Biochemist: The target is small ribosomal subunit protein uS5c from Emiliania huxleyi: MVDRKRNYKDRDNRVEWEERVVSVQRVTKVVKGGKKLSFRAVVVVGDQQGKVGVGVGKASDVSTAVRKGVTDGKKNVITVPLTSSNSIPHKINGRFGAAKLVLRPSAPGCGVIAGGAPRIVLELAGIKNILSKQLGSNSLLNNARATIDGLSNLRTFVA

The starting nanobody, numbered sequentially along its chain, is: QVQLVESGGGLVQPGGSLRLSCAASGFTIYGYAMTWVRQAPGKGPEWIAVIIGDVSTPRTDSTKGRFTISRDNAKNTLYLQMTSLKPEDTALYYCAKVRYLDEPDDLDYRGPGTQVTVSS

This is the structural model for those sequences.
Amino acid sequence: MVDRKRNYKDRDNRVEWEERVVSVQRVTKVVKGGKKLSFRAVVVVGDQQGKVGVGVGKASDVSTAVRKGVTDGKKNVITVPLTSSNSIPHKINGRFGAAKLVLRPSAPGCGVIAGGAPRIVLELAGIKNILSKQLGSNSLLNNARATIDGLSNLRTFVA
Amino acid sequence: QVQLVESGGGLVQPGGSLRLSCAASGFTIYGYAMTWVRQAPGKGPEWIAVIIGDVSTPRTDSTKGRFTISRDNAKNTLYLQMTSLKPEDTALYYCAKVRYLDEPDDLDYRGPGTQVTVSS
């Protein structure tokens, strides 16, 4: 009852969040007395109006792991400077660990051209027109974080 | 706009199999929690299973082991493979997008459903 502020406060907020799961991985550890099952969830949250974050949660069940991932993602939100054509203002590279990608603006109607994890991040940020290319690791988490890195380094224009 | 459209229902004999499809348009299903729900006449809704990421969780004991939820992100389509069908499985089956990942009963969008009738 008491720690439900996310549901009731999120509905009263001016921002309506979308939540998507990049991956859920089962993590099993053999301990004295049996097996200990854990899940790790990589989640993206965004308002489709420039705000997006990536979070990670771990718990003994999927629902709890995902909820922790949502909470974590909401703590680490960035604001993307979207263009009037729902793209980004300039080409940027993103990196995290061995993950690397290139993000390029594209014309209205081109769509989001991206692989799995980067696509989720870009879509929840509200980007409708972009070209991306993965250049390094296939790690889903690291590619989601590399996308955040690129987007967070986009220039905010000074007149 | 957002649409979910189910297909693959129909009349089938007990012991038979059906594969239900749910085509999504207006949004991409990849990354969302998706579920199948059934509703028999005069009964409340019954959540069959939910898929989150690559992990499927059965929600109804009577269909566990007989019904399998899956999705094809490239085709933007959710599936329910049904086997060993029984007359008790007769219901309207619909797919839905879960609104919040920790509240799988709070549905964002649902389709109109496809009727499955198992008649002996």

Structural biologist: All the structures and binding effects here are computed, not measured.

Biochemist: Relative to the starting nanobody, is p.Arg99Lys in CDR3 expected to raise or lower binding?

Structural biologist: Neither; predicted binding is about the same, so the start remains the running best. The binder's Arg99 forms a salt bridge with target Glu16. Lysine loses it and sits near the like-charged target Lys5, but binder Asp106 gains a salt bridge to Lys5, which may compensate.

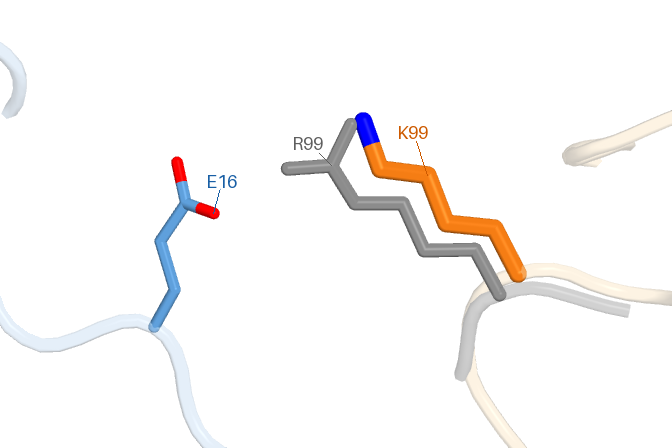
The p.Arg99Lys substitution with target Glu16, showing the old side chain in gray, the new one in orange and the target in blue. These views use one predicted model apiece and draw its polar contacts as dashes; the discussion ignores those that don't recur across predictions.

Biochemist: Is combining p.Thr28Ser in CDR1, p.Gly53Asp in CDR2 and p.Asp102Ser in CDR3 neutral for binding?

Structural biologist: No, it's predicted to be highly beneficial, and this mutant becomes the running best. Where Gly53 only grazes the target, Asp53 rests against target Ser23 and Val24 and hydrogen-bonds to the Val24 backbone. Binder positions 28 and 102 make little contact before or after, though this mutant alone can't apportion the credit.

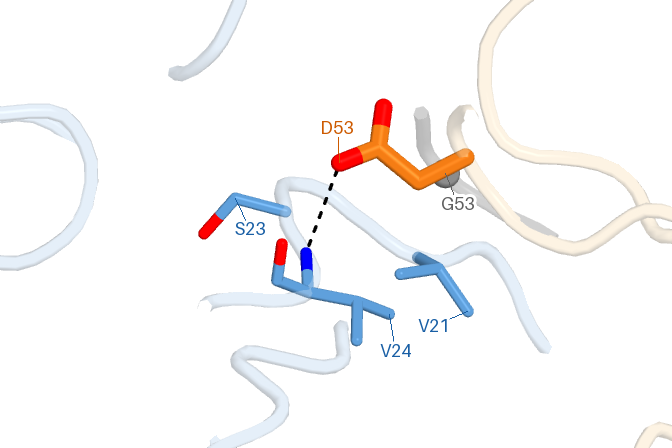
The p.Gly53Asp substitution with target Val21, Ser23 and Val24.

Biochemist: Is p.Ile52Val in CDR2 likely to hurt the interaction?

Structural biologist: No, the modelled interaction stays about the same, and we keep Ile52. The shorter valine loses target Val66 but still reaches Val21 and Val62, which seems to cover enough of this hydrophobic patch.

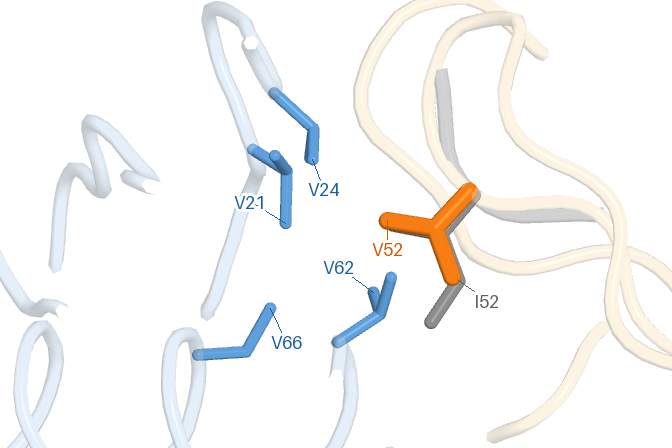
The p.Ile52Val substitution with target Val21, Val24, Val62 and Val66.

Biochemist: Would swapping the running best for the p.Asp53Gly mutant improve our hit?

Structural biologist: No, it's a predicted setback, so Asp53 stays. Glycine gives up the packing against target Ser23 and Val24 and the hydrogen bond, and the binder's Tyr30 and Ile52 lose contacts too. This reversal isolates the aspartate, whose carboxylate plausibly suits an exposed backbone NH on the target strand.

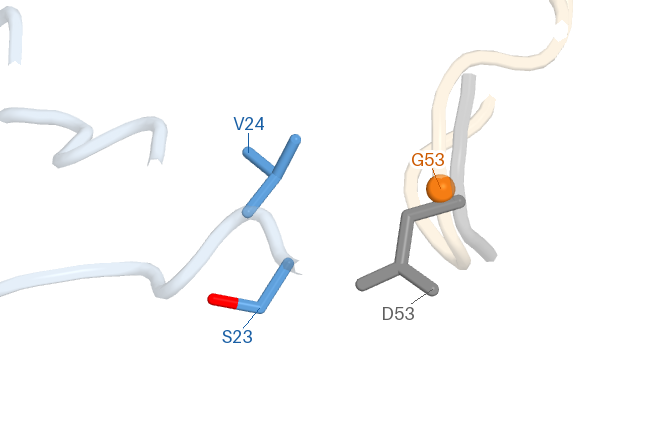
The p.Asp53Gly substitution with target Ser23 and Val24.

Biochemist: Imagine a mutant differing from the running best only by p.Ser28Gln, p.Ile52Trp and p.Asp53Ser. How would its affinity compare?

Structural biologist: Its predicted affinity is lower, so none of these is kept. The bulky Trp52 leaves target Val21 and lies against Val62, Ser63 and Val66 on the helix. Ser53 bonds to the target backbone at Val21 instead of Val24, which binder Asp54 takes over, while Gln28 stays peripheral. The rearranged CDR2 may fit less well, but no single substitution can be blamed.

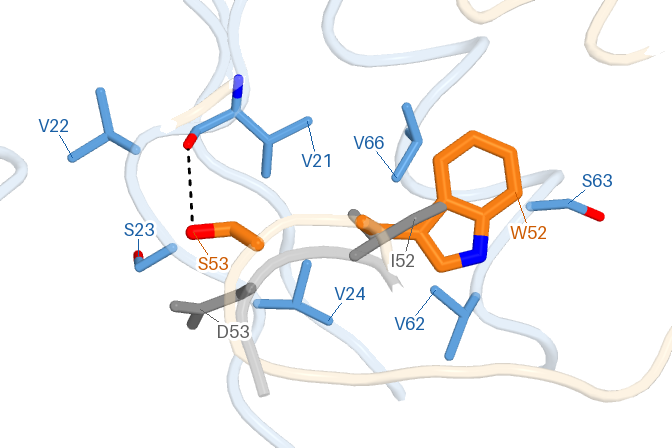
The p.Ile52Trp and p.Asp53Ser substitutions with target Val21 to Val24, Val62, Ser63 and Val66.

Biochemist: Would you expect p.Thr57Ile in CDR2 to raise or lower binding?

Structural biologist: Raise it, according to the prediction, making this the running best. Thr57 has no stable contact, whereas Ile57 settles against target Val62 and the pose shifts. A nonpolar side chain probably suits that valine better than a hydroxyl does.

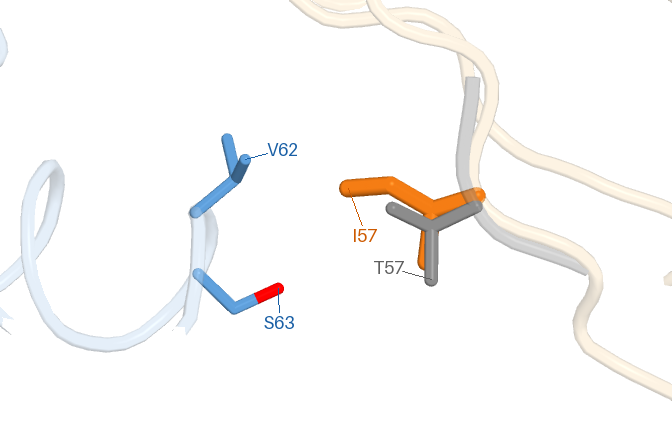
The p.Thr57Ile substitution with target Val62 and Ser63, with the old binder laid onto the new pose.

Biochemist: Are p.Tyr30Ala in CDR1, p.Ile57Tyr in CDR2 and p.Tyr100His in CDR3 neutral together?

Structural biologist: No, they're predicted to be very detrimental, and all are dropped. Tyr30 hydrogen-bonds through its backbone to target Arg20, bonds to the Val22 backbone and leans on Ile120; alanine merely brushes Arg20. Tyr57 still meets target Val62, and His100 retains target Glu16 and Glu19. That makes the alanine a suspect, but the pose also shifts and binder Arg99 loses its salt bridge, so the cause is uncertain.

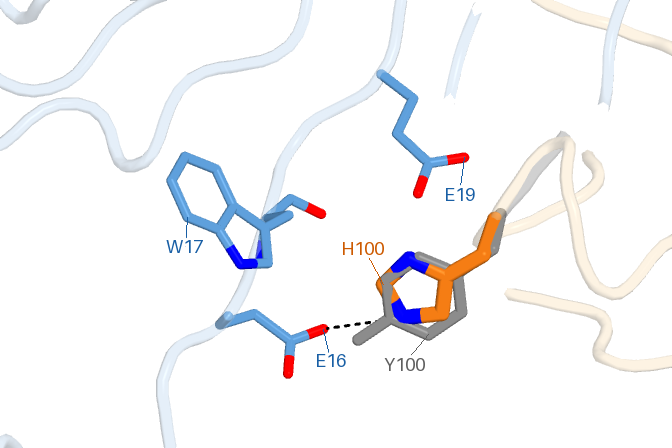
The p.Tyr100His substitution with target Glu16, Trp17 and Glu19.

Biochemist: Is p.Val98Pro in CDR3 likely to hurt binding?

Structural biologist: No, it's predicted to help, and Pro98 joins the running best. The contacts don't explain why: neither residue steadily touches the target, and binder Tyr30 and Leu101 lose contacts with target Val22 and Val70, respectively. Proline might stiffen the loop in a useful shape.

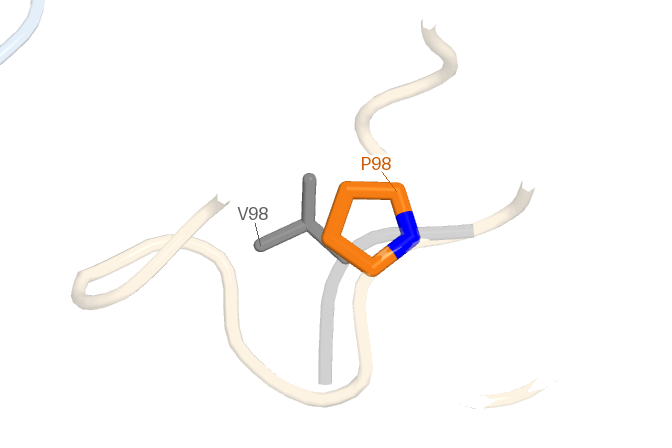
The p.Val98Pro substitution, with no target residue close enough to draw.

Biochemist: Would a mutant with p.Tyr32Ser in CDR1, plus p.Asp53Val and p.Ile57Leu, improve our hit?

Structural biologist: No, it's a large predicted setback, and the running best stands. The mutant can't be placed reliably on the target, so its contacts are unknown. It removes the ring lying against target Arg20 and the carboxylate bonding to Val24, and reshapes the side chain on Val62, perhaps disturbing too many anchors at once.

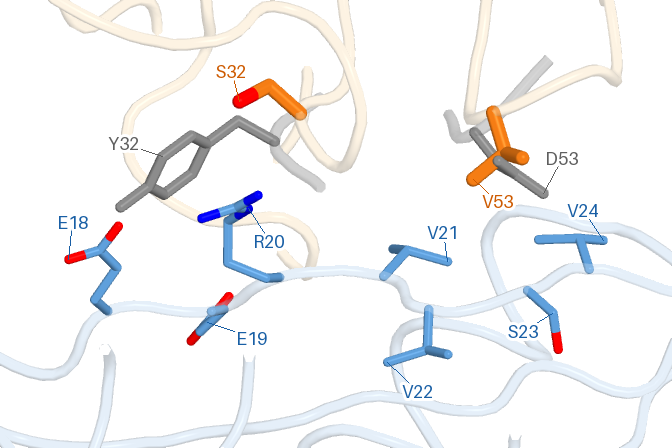
The p.Asp53Val and p.Tyr32Ser substitutions with target Glu18 to Val24.

Biochemist: Suppose we make p.Tyr30Ile along with p.Glu103Asp, p.Pro104Leu and p.Leu107Ile in CDR3. How would affinity compare?

Structural biologist: Computed affinity is slightly higher, and all four are carried forward. Ile30 keeps the backbone hydrogen bond to target Arg20 but loses tyrosine's packing against Gly116 and Ile120. Leu104 just skims target Ser63, and binder positions 103 and 107 have no lasting contact either way. These contacts don't account for the small gain.

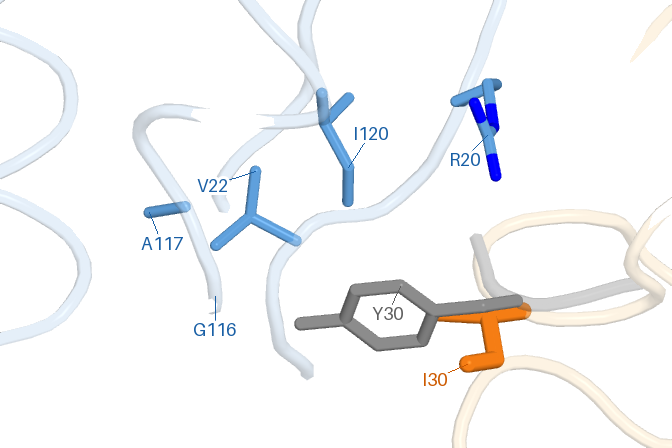
The p.Tyr30Ile substitution with target Arg20, Val22, Gly116, Ala117 and Ile120.

Biochemist: In this new background, would p.Asp53Gly raise or lower binding?

Structural biologist: Lower it, the prediction says, so Asp53 remains. The hold on target Ser23 and Val24 disappears again, and new CDR3 contacts with the target's Met1 and Arg4 apparently don't replace it.

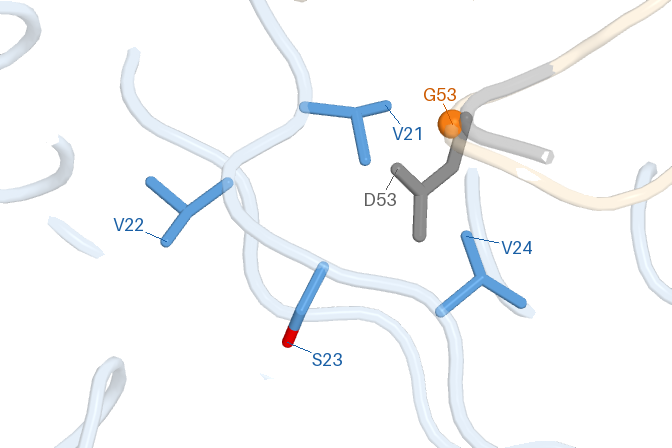
The p.Asp53Gly substitution with target Val21 to Val24.

Biochemist: Is p.Ile30Gly a neutral change?

Structural biologist: No, it's strongly detrimental to modelled binding, and we keep Ile30. The backbone hydrogen bond to target Arg20 is lost, as it is with alanine. Since tyrosine and isoleucine both preserve it, a substantial side chain probably helps hold the CDR1 backbone in place.

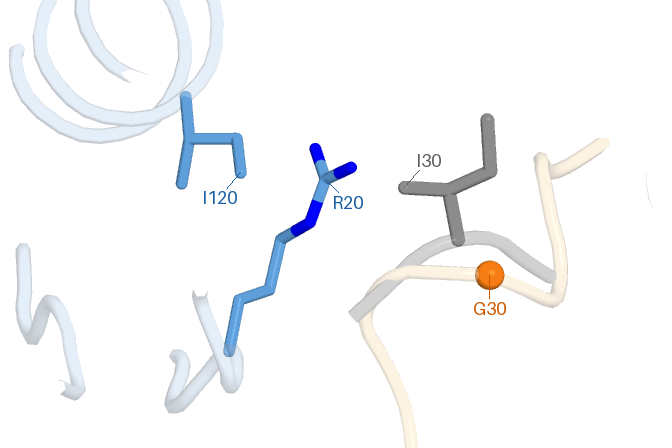
The p.Ile30Gly substitution with target Arg20 and Ile120.

Biochemist: Are p.Asp53Leu and p.Val55Met in CDR2, with p.Leu104Arg, likely to hurt the interaction?

Structural biologist: Yes, they're predicted to hurt it badly, so the running best is unchanged. Leu53 covers target Val21, Ser23 and Val24, but its side chain can't hydrogen-bond. Met55 adds target Arg26 and Phe39 to valine's contacts, while Arg104 finds no steady partner. Binder Tyr32 and Tyr100 also lose hydrogen bonds to target Glu18 and Glu16. Extra packing seems a poor trade for these polar contacts, though the substitutions' effects can't be separated.

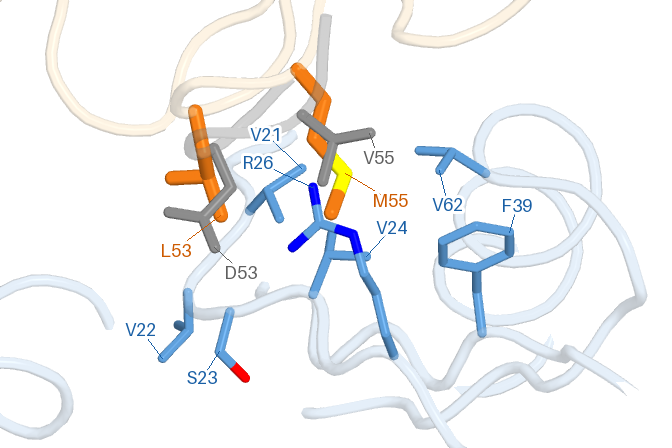
The p.Asp53Leu and p.Val55Met substitutions with target Val21 to Val24, Arg26, Phe39 and Val62.

Biochemist: Would switching to the p.Asp53Thr mutant be an improvement?

Structural biologist: No, predicted binding falls, and Asp53 is retained. Threonine sits against target Val21 and Ser23 but misses the Val24 backbone bond, and binder Tyr100 loses its bond to target Glu16. Being small and polar is apparently not enough here.

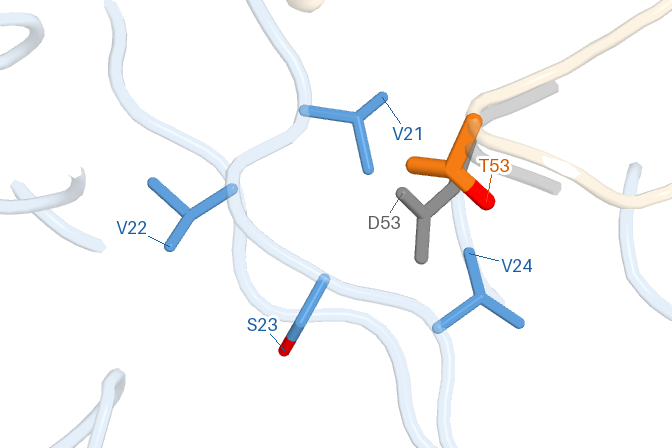
The p.Asp53Thr substitution with target Val21 to Val24.

Biochemist: Which design is best overall?

Structural biologist: The one carrying p.Thr28Ser, p.Tyr30Ile, p.Gly53Asp, p.Thr57Ile, p.Val98Pro, p.Asp102Ser, p.Glu103Asp, p.Pro104Leu and p.Leu107Ile. It has a confidently modelled interface and is predicted to bind far better than the start: QVQLVESGGGLVQPGGSLRLSCAASGFSIIGYAMTWVRQAPGKGPEWIAVIIDDVSIPRTDSTKGRFTISRDNAKNTLYLQMTSLKPEDTALYYCAKPRYLSDLDDIDYRGPGTQVTVSS

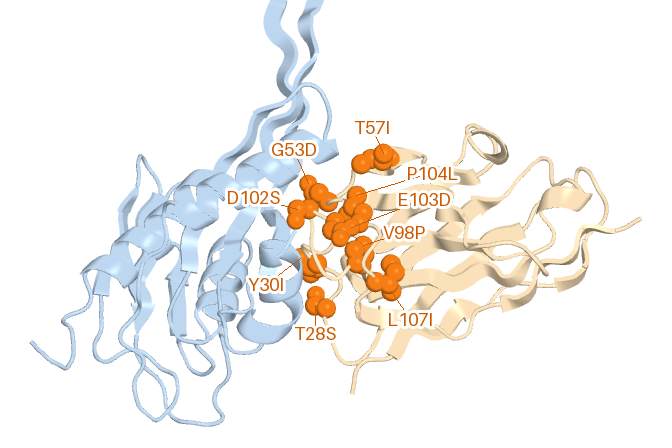
The final complex, with the target in pale blue, the binder in pale orange and side chains that differ from the start as orange spheres.

Biochemist: So what does this target want from a binder?

Structural biologist: The predictions favor hydrogen bonds along the target strand from Glu18 to Val24. The binder's Leu101, Ile30 and Gly31 use their backbones to engage target Glu19, Arg20 and Val21, respectively, while Asp53 uses its side chain to reach the Val24 backbone. Binder Tyr32 and Tyr100 add ring packing and hydrogen bonds to target Glu18 and Glu16.

They also favor branched nonpolar side chains at binder positions 52, 55 and 57, clustered around target Val62, and proline at binder position 98, away from the contacts. They argue against glycine at position 30 and, less certainly, alanine there or bulkier CDR2 residues, which appear only in combinations. Most consistently, they argue against replacing Asp53: every mutant that gives it up is predicted to bind worse.